Biochemist: The target is a HutD family protein from Rhodobacterales, and the binder is a 64-residue minibinder.
Target sequence: MRFDAAQIKPMPWKNGGGTTRELAVREGADGMIWRLSLAEIAQNGPFSAFSGLWRVHTIIAGKGLRLYSTDVEREAKPLIPLEFDGGLALEAQLIDGPCRAVNVICDPRYVQVKAQVHQGDFAGQAGDLVLVIDGALHLGRDHFVAAQGCELEAPAQGVAEGTVLHVQIKALKEAM
Starting binder sequence: ESEYRRGLRNPDFQRFKRRKLREYFRDNPPRSEDDERSIAQQLKTQLLQEWAEQEGITVEFDGP

Predicted complex (target, then binder):
């Protein structure tokens, strides 16, 4: 399924500090399994807490941000996916000006996710997500440019002429 | 993000969304089933905001 962030109206945050676009989501019988979103982060402030969920946060524009609490300190650096417990109550401090970030929020009971920033030869599996950060992605007969991507419906191979975010999503057997 | 998720799951919103999408696709036929799903996903947030405004409720995100 293709998506284009430019065709999605951003939803503002309550505090006015930025916006979020939900690019894609997978729902299950027990609620959301995973969500792919694009955030524009313009001010310091709290991150949303997602109790019981896992989070992968990737800065795709800007200089990054620090995430912290009394017990935790992490730095989200440009183009380096950062994974953490989504249930943590964290504050964010922008390093130097606004950032744009891709978020994957997922239920670790049902999926395991791995994100990487990639260039050059590309290969993905059914269920993977891809988003073009810069330049273009050629994937079979399909062509994607910045802010465009898809959920793969089958194995696919191609070439990134630029930078892409590749999110591998592996379904887990349900815990009994 | 409970307001956003709660809004999306609201049965009244789901009925509103189905009606609006039916009207949209009547006037703008999708090219395929995959195209229909993509358009529906892309319009979802806009429709939620429209519905919420009509109902006088809040559906904003809490933050990043």
């Amino acid at each position: 399924m293709r998506f284009d962030a430019a065709q999605i109206k951003p939803m503002p945050w309550k505090n006015g500090g930025g916006t979020t676009r939900e690019l894609a989501v997978r729902e299950g019988a027990d609620g959301m399994i995973w969500r792919l979103s694009l955030a524009e982060i313009a001010q310091n402030g709290p991150f949303s807490a997602f109790s019981g969920l896992w989070r992968v946060h990737t800065i795709i524009a800007g200089k990054g941000l620090r995430l912290y609490s009394t017990d935790v300190e992490r730095e989200a650096k440009p183009l380096i996916p950062l994974e953490f417990d989504g249930g943590l109550a964290l504050e964010a401090q922008l390093i130097d000006g606004p950032c744009r970030a891709v978020n994957v929020i997922c239920d670790p009971r049902y999926v395991q996710v791995k994100a990487q920033v990639h260039q050059g030869d590309f290969a993905g599996q059914a269920g993977d997500l891809v988003l073009v950060i810069d330049g273009a992605l050629h994937l079979g007969r399909d062509h994607f440019v910045a802010a465009q991507g898809c959920e793969l419906e089958a194995p696919a191979q191609g070439v990134a002429e630029g930078t892409v975010l590749h999110v591998q999503i592996k379904a887990l057997k349900e815990a009994m | 993000e409970s307001e956003y998720r709660r809004g999306l799951r609201n049965p009244d919103f789901q009925r509103f969304k189905r009606r609006k999408l039916r009207e949209y696709f009547r006037d703008n036929p999708p090219r395929s089933e995959d195209d229909e799903r993509s358009i529906a996903q892309q319009l979802k947030t806009q429709l939620l905001q429209e519905w919420a405004e009509q109902e006088g409720i809040t559906v904003e995100f809490d933050g990043p």
Every structure, contact and ranking we discuss is a computed prediction; none of it has been measured in an experiment. The first step makes two swaps in the starting design: Y to L at position 4 in helix 1, and S to A at position 38 in helix 3. How does it fare?

Structural biologist: It ranks far lower, so the starting design stays the reference. The binder's Y4 packs on target M11 and E22 and hydrogen-bonds to E22; L4 keeps only M11. S38 hydrogen-bonds to the backbone of target R2, and A38 leaves just a faint touch on M1 and R2. Probably the lost polar groups matter, though the two swaps can't be separated.

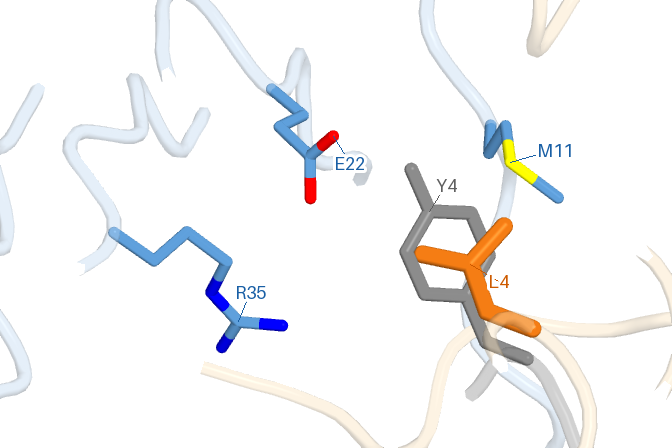
Y4L in the binder, with the old side chain in gray, the new one in orange and target residues M11, E22 and R35 in blue. Only one of the repeated predictions is pictured each time, with dashes for its possible hydrogen bonds; some don't hold up in repeat predictions, and the text doesn't count them.

Biochemist: Next come four swaps in the starting design: Y to M at position 4 and R to I at position 5, both in helix 1, plus Q to Y at position 41 and K to L at position 44, both in helix 3.

Structural biologist: This ranks far lower too, and the reference is unchanged. The variant has no reliably predicted placement, so its new contacts can't be read. In the reference, R5 pairs with target E27 and K44 with target E22. Replacing two positive side chains with greasy ones likely costs attraction to that acidic patch, but any of the four could be responsible.

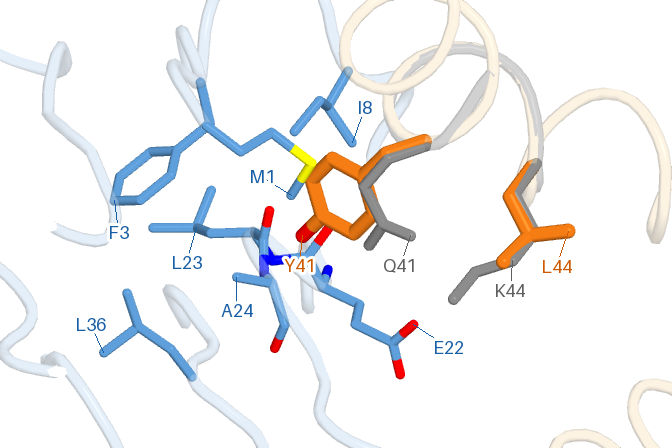
Q41Y and K44L laid onto the earlier design's pose, near target residues M1, F3, I8, E22, L23, A24 and L36.

Biochemist: Now the loop near the binder's C-terminus: E to T at position 60 and F to M at position 61.

Structural biologist: The pair ranks higher, and both swaps carry forward. T60 still packs on target K14 and adds P12. M61 keeps M11, T20 and the backbone hydrogen bonds to P12 and K14, but gives up F61's packing on W13. Elsewhere, the binder's E3 loses its salt bridge with K14. The contacts don't clearly explain the gain.

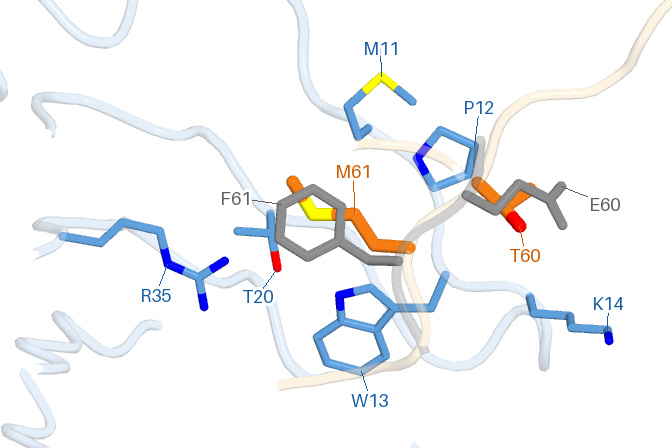
F61M and E60T, with target residues M11, P12, W13, K14, T20 and R35.

Biochemist: The following step stays in helix 3: I to T at position 39, Q to H at 42, T to M at 45 and Q to M at 49.

Structural biologist: It is predicted to bind better, and all four swaps join the reference. H42 keeps its hydrogen bond to the backbone of target D4 and its packing on Q7 and I8, while adding F3 and D4. M45 holds M11 and extends to R21 and E22. M49 keeps its packing on K9 and M11 but loses hydrogen bonds to K9 and the backbone of P10. Position 39 has no steady contact before or after. Larger side chains at 42 and 45 may simply cover more of the target.

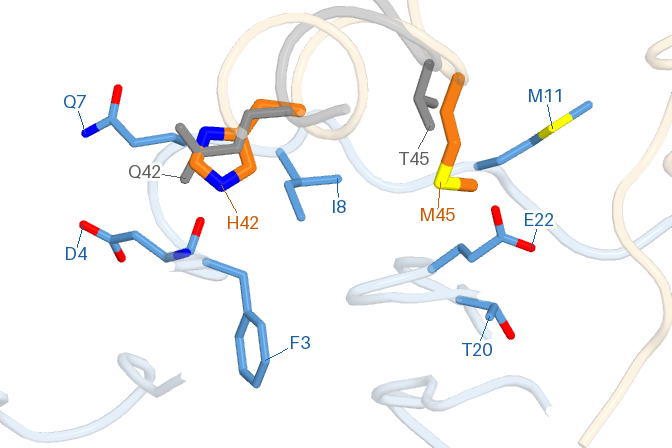
Q42H and T45M, with target residues F3, D4, Q7, I8, M11, T20 and E22.

Biochemist: What about E to N at position 3 in helix 1, together with M to Y at 61, G to L at 63 and P to V at 64 in the C-terminal loop?

Structural biologist: Far lower in the ranking, so none is kept. Y61 gains a hydrogen bond to target R35 but loses W13. L63 adds packing on N15, P46 and S48. V64 still packs on W13, I41 and F47, yet the backbone hydrogen bonds between P64 and S48 disappear. N3 gives up only a faint touch on K14. Disturbing the tail's backbone may outweigh the added packing, but the swaps came together.

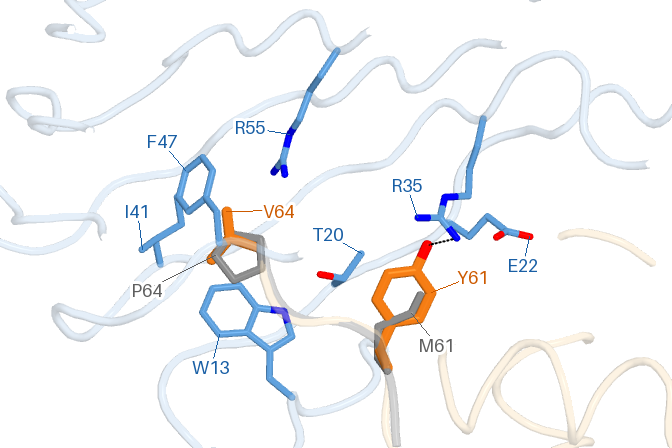
P64V and M61Y, with target residues W13, T20, E22, R35, I41, F47 and R55.

Biochemist: Back to helix 3, with S to T at position 38 and M to T at position 45.

Structural biologist: The variant ranks lower, and the reference stands. T38 keeps the hydrogen bond to the backbone of target R2. T45 still reaches M11 but loses R21 and E22, most likely because it is shorter. The binder's Y4 also loses its hydrogen bond to E22, and R37 its salt bridge with E153.

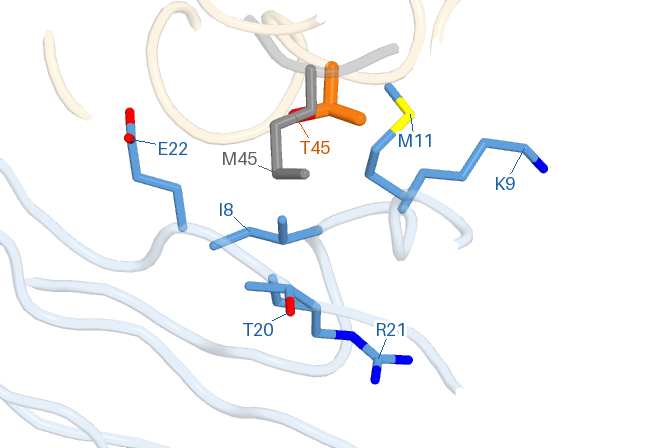
M45T, with target residues I8, K9, M11, T20, R21 and E22.

Biochemist: And Q to K at position 41 in helix 3, with M to L at position 61 in the loop?

Structural biologist: That ranks lower as well, and neither swap is retained. Q41 packs on target M1 and hydrogen-bonds to both the side chain and backbone of E22; K41 packs on V25 and E27 instead. L61 keeps M61's packing on M11, W13 and T20. The whole pose shifts, and the binder's R5 loses its salt bridge with E27. Losing Q41's polar contacts is a plausible cause, not an isolated one.

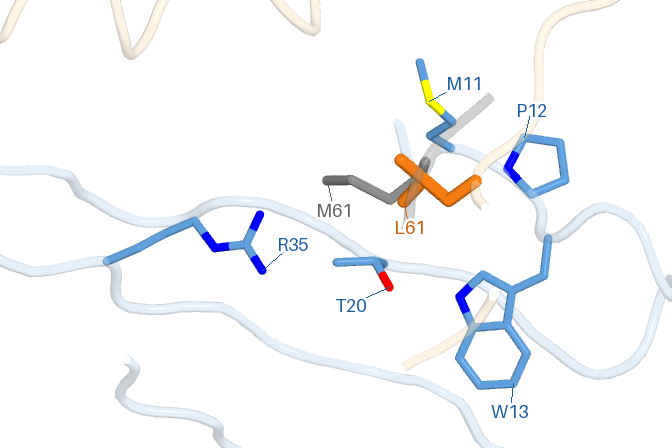
M61L, with target residues M11, P12, W13, T20 and R35.

Biochemist: Next, D to M at position 34 in helix 3 and T to W at position 60 in the loop.

Structural biologist: This one ranks higher, and both swaps enter the reference. D34 places a negative charge near target E153, also negative; M34 removes that clash of charges and packs on M1 and E153. W60 keeps K14 and adds P12 and W13, as a broad aromatic side chain might. R37 loses its salt bridge with E153, evidently an affordable loss here. How much each swap contributes is unknown.

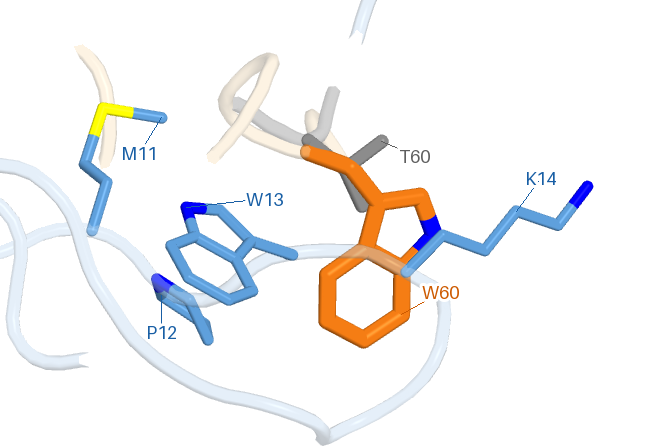
T60W, with target residues M11, P12, W13 and K14.

Biochemist: Two neighbours in helix 3 change now: M to F at position 45 and Q to M at position 46.

Structural biologist: The ranking falls far below the reference, which holds. No dependable pose is predicted, so the new contacts are unknown. M45 normally packs on target M11, R21 and E22, and Q46 on K9. Rigid, bulky phenylalanine may fit less easily than flexible methionine, but that is only a guess.

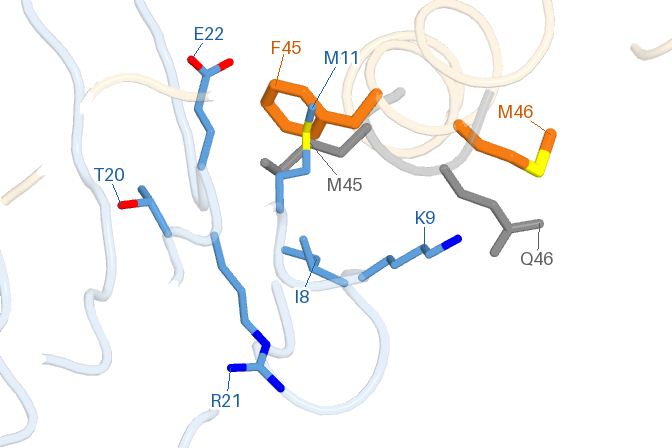
M45F and Q46M, with target residues I8, K9, M11, T20, R21 and E22.

Biochemist: Then H to Y at position 42, M to S at 45 and Q to E at 46, all in helix 3, plus W to E at position 60 in the loop.

Structural biologist: Predicted to bind far worse; nothing carries over. Y42 still packs on target F3, D4, Q7 and I8 but loses H42's hydrogen bonds to Q7 and the backbone of D4. S45 is left with M11, and E60 with K14. E46 remains on K9. The shared loss is nonpolar coverage at 45 and 60, and opposite charges facing lysines don't appear to make up for it.

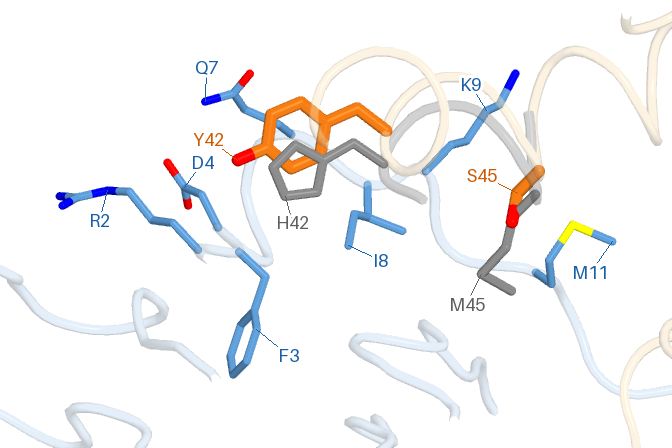
H42Y and M45S, with target residues R2, F3, D4, Q7, I8, K9 and M11.

Biochemist: In the C-terminal loop, M to E at position 61 and P to L at position 64.

Structural biologist: It ranks lower, leaving the reference as it was. E61 gains a salt bridge with target R35, but loses W13, and the binder's D62 loses its own salt bridge with R35. L64 spreads onto G45, P46 and A92 while losing the backbone hydrogen bonds with S48. The new charge pair seems to replace an old one rather than add to it.

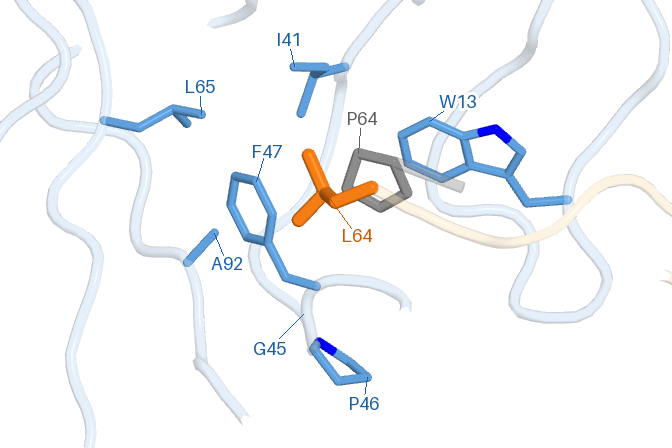
P64L, with target residues W13, I41, G45, P46, F47, L65 and A92.

Biochemist: Consider Y to L at 4 and R to H at 5 in helix 1, with Q to N at 41 and H to Q at 42 in helix 3.

Structural biologist: Far lower, and all four are dropped. L4 again loses target E22. H5 hydrogen-bonds to E22 and R35 but no longer has R5's salt bridge with E27. N41 exchanges its E22 hydrogen bonds for one to the backbone of L23. Q42 keeps the bond to the backbone of D4 but packs only on I8. Smaller side chains probably surrender contact across both helices.

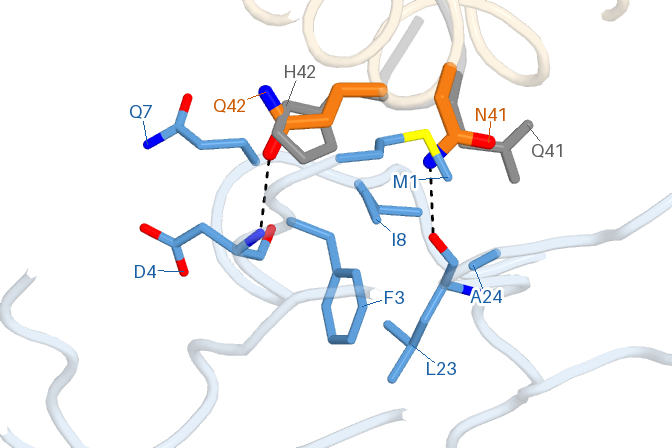
H42Q and Q41N, with target residues M1, F3, D4, Q7, I8, L23 and A24.

Biochemist: What follows from M to F at position 34 and Q to L at position 41, both in helix 3?

Structural biologist: A lower rank, with no change of reference. F34 keeps target M1 and E153 and adds R2. L41 packs on M1 and L23 but loses both hydrogen bonds to E22, which a nonpolar side chain cannot make. That loss is the likelier cause, though F34 isn't cleared.

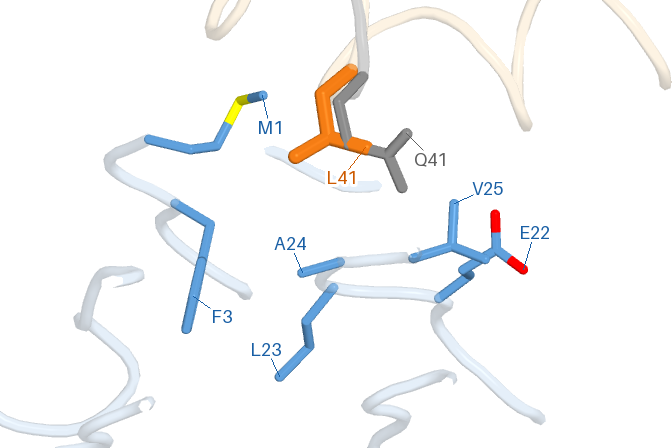
Q41L, with target residues M1, F3, E22, L23, A24 and V25.

Biochemist: Now Y to F at position 4, M to Q at 34, S to P at 38 and P to K at 64, spanning helix 1, helix 3 and the loop.

Structural biologist: The combination ranks far lower and is set aside. F4 keeps its packing on target M11 and E22 but not the hydrogen bond to E22. Q34 has no steady contact. P38 packs on M1 without the hydrogen bond to R2's backbone. K64 gains a hydrogen bond to Q43's backbone but loses the backbone pairing with S48. Several polar links go at once, so blame can't be assigned.

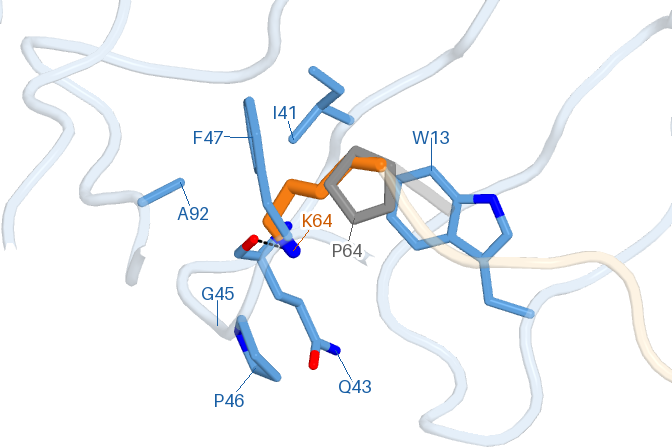
P64K, with target residues W13, I41, Q43, G45, P46, F47 and A92.

Biochemist: Another four: Q to F at 41 and M to I at 45 in helix 3, D to G at 62 and P to T at 64 in the loop.

Structural biologist: Again far lower, and the reference persists. The model settles on no trustworthy pose. In the reference, D62 pairs with target R35, packs on F50 and makes a backbone hydrogen bond to T20. Glycine has no side chain to supply the first two, which may contribute, but the individual effects are hidden.

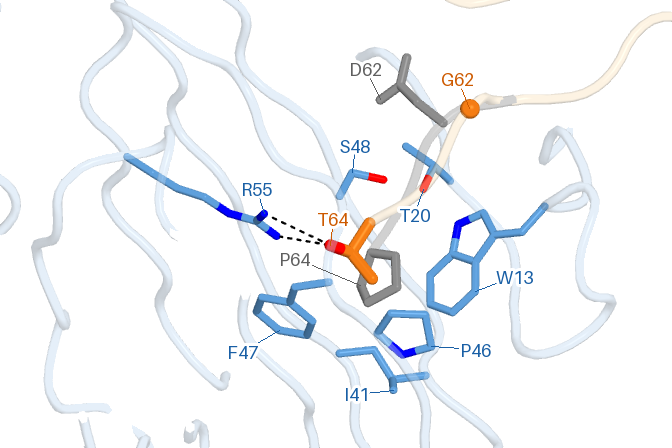
P64T and D62G, with target residues W13, T20, I41, P46, F47, S48 and R55.

Biochemist: How about R to Q at position 5 in helix 1, S to P at 38 and H to R at 42 in helix 3, and V to A at 59 in the loop?

Structural biologist: This variant ranks lower and isn't adopted. Q5 loses both the salt bridge with target E27 and packing on M32. P38 again lacks the bond to R2's backbone. R42 keeps Q7 and I8 but loses F3, D4 and its hydrogen bonds. Position 59 only grazes M11 either way. Losing R5's positive charge opposite E27 is one likely cost among several.

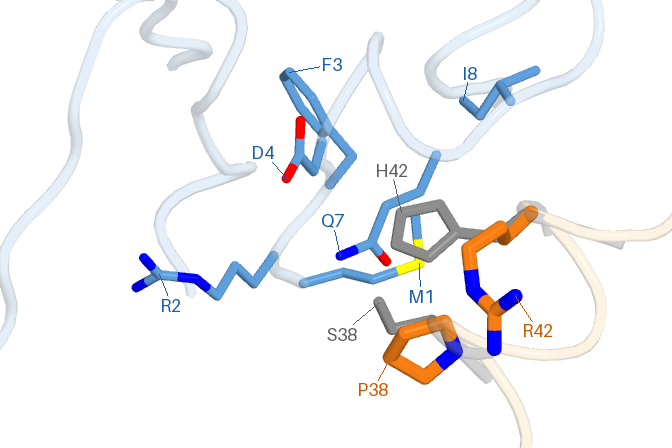
H42R and S38P, with target residues M1, R2, F3, D4, Q7 and I8.

Biochemist: Next, R to L at position 37 in helix 3 and M to Q at position 61 in the loop.

Structural biologist: It is predicted to bind far worse, so both are rejected. Yet Q61 retains M61's packing and backbone bonds and adds a hydrogen bond to target R35. Position 37 lightly touches M1 before and after. H42 loses its bond to Q7, but the contacts don't account for so large a drop.

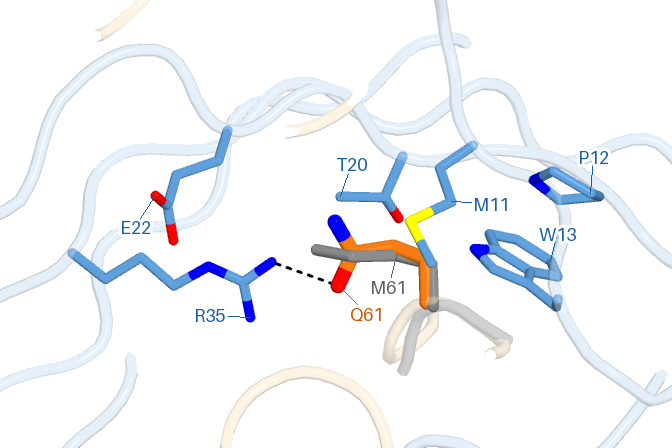
M61Q, with target residues M11, P12, W13, T20, E22 and R35.

Biochemist: And H to N at position 42 with M to N at position 49, both in helix 3?

Structural biologist: That ranks lower, and the reference is kept. N42 packs only on target I8, losing F3, D4, Q7 and both hydrogen bonds. N49 keeps M11 but not K9. Asparagine is smaller than either side chain it replaces, which fits the reduced coverage.

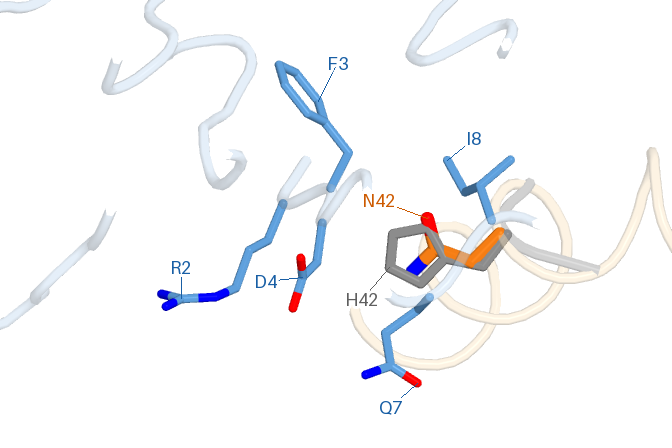
H42N, with target residues R2, F3, D4, Q7 and I8.

Biochemist: So which design finishes on top?

Structural biologist: The reference set by the D34M and T60W step, which also carries I39T, Q42H, T45M, Q49M and F61M. It ranks far higher than the starting design, with a confidently predicted interface.
Final binder sequence: ESEYRRGLRNPDFQRFKRRKLREYFRDNPPRSEMDERSTAQHLKMQLLMEWAEQEGITVWMDGP

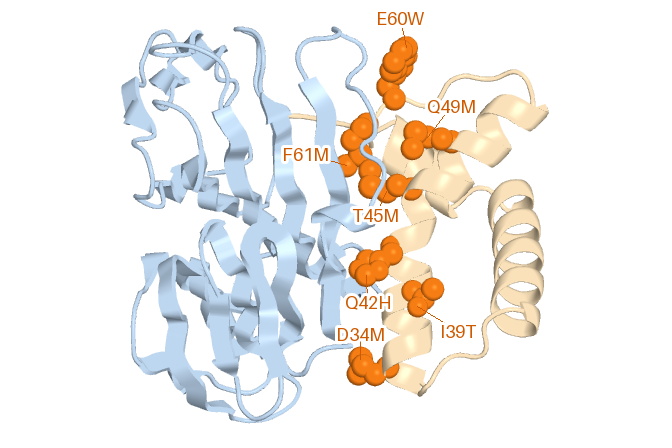
The whole final complex, with the target in pale blue, the binder in pale orange and the side chains that differ from the start as orange spheres.

Biochemist: What does this target want from a binder?

Structural biologist: The predictions favor a helical face that mixes nonpolar reach with well-placed polar groups. At 4, tyrosine covers target M11 and bonds to E22; leucine, methionine and phenylalanine all appear in lower-ranked combinations. Positive R5 and K44 suit acidic E27 and E22. At 41, glutamine serves E22 better than the larger, greasier, charged or shorter replacements tried. S38 links to R2's backbone; threonine preserves that link, while alanine and proline lose it.

Histidine at 42 both packs and hydrogen-bonds around F3 to I8, and none of its replacements ranks higher. Methionine at 45 and 49 covers M11 and its neighbours, and methionine at 34 avoids a negative charge beside E153.

In the loop, the predictions favor tryptophan at 60 over P12, W13 and K14, and methionine at 61, where even swaps that add a bond to R35 rank lower. D62 should keep its charge for R35, and P64 its packing and backbone bonds with S48. Avoid trimming side chains across the helix 3 face, adding negative charge near E153, or trading nonpolar cover in the loop for new charges. Most swaps were tested in groups, so these are leanings, not isolated effects.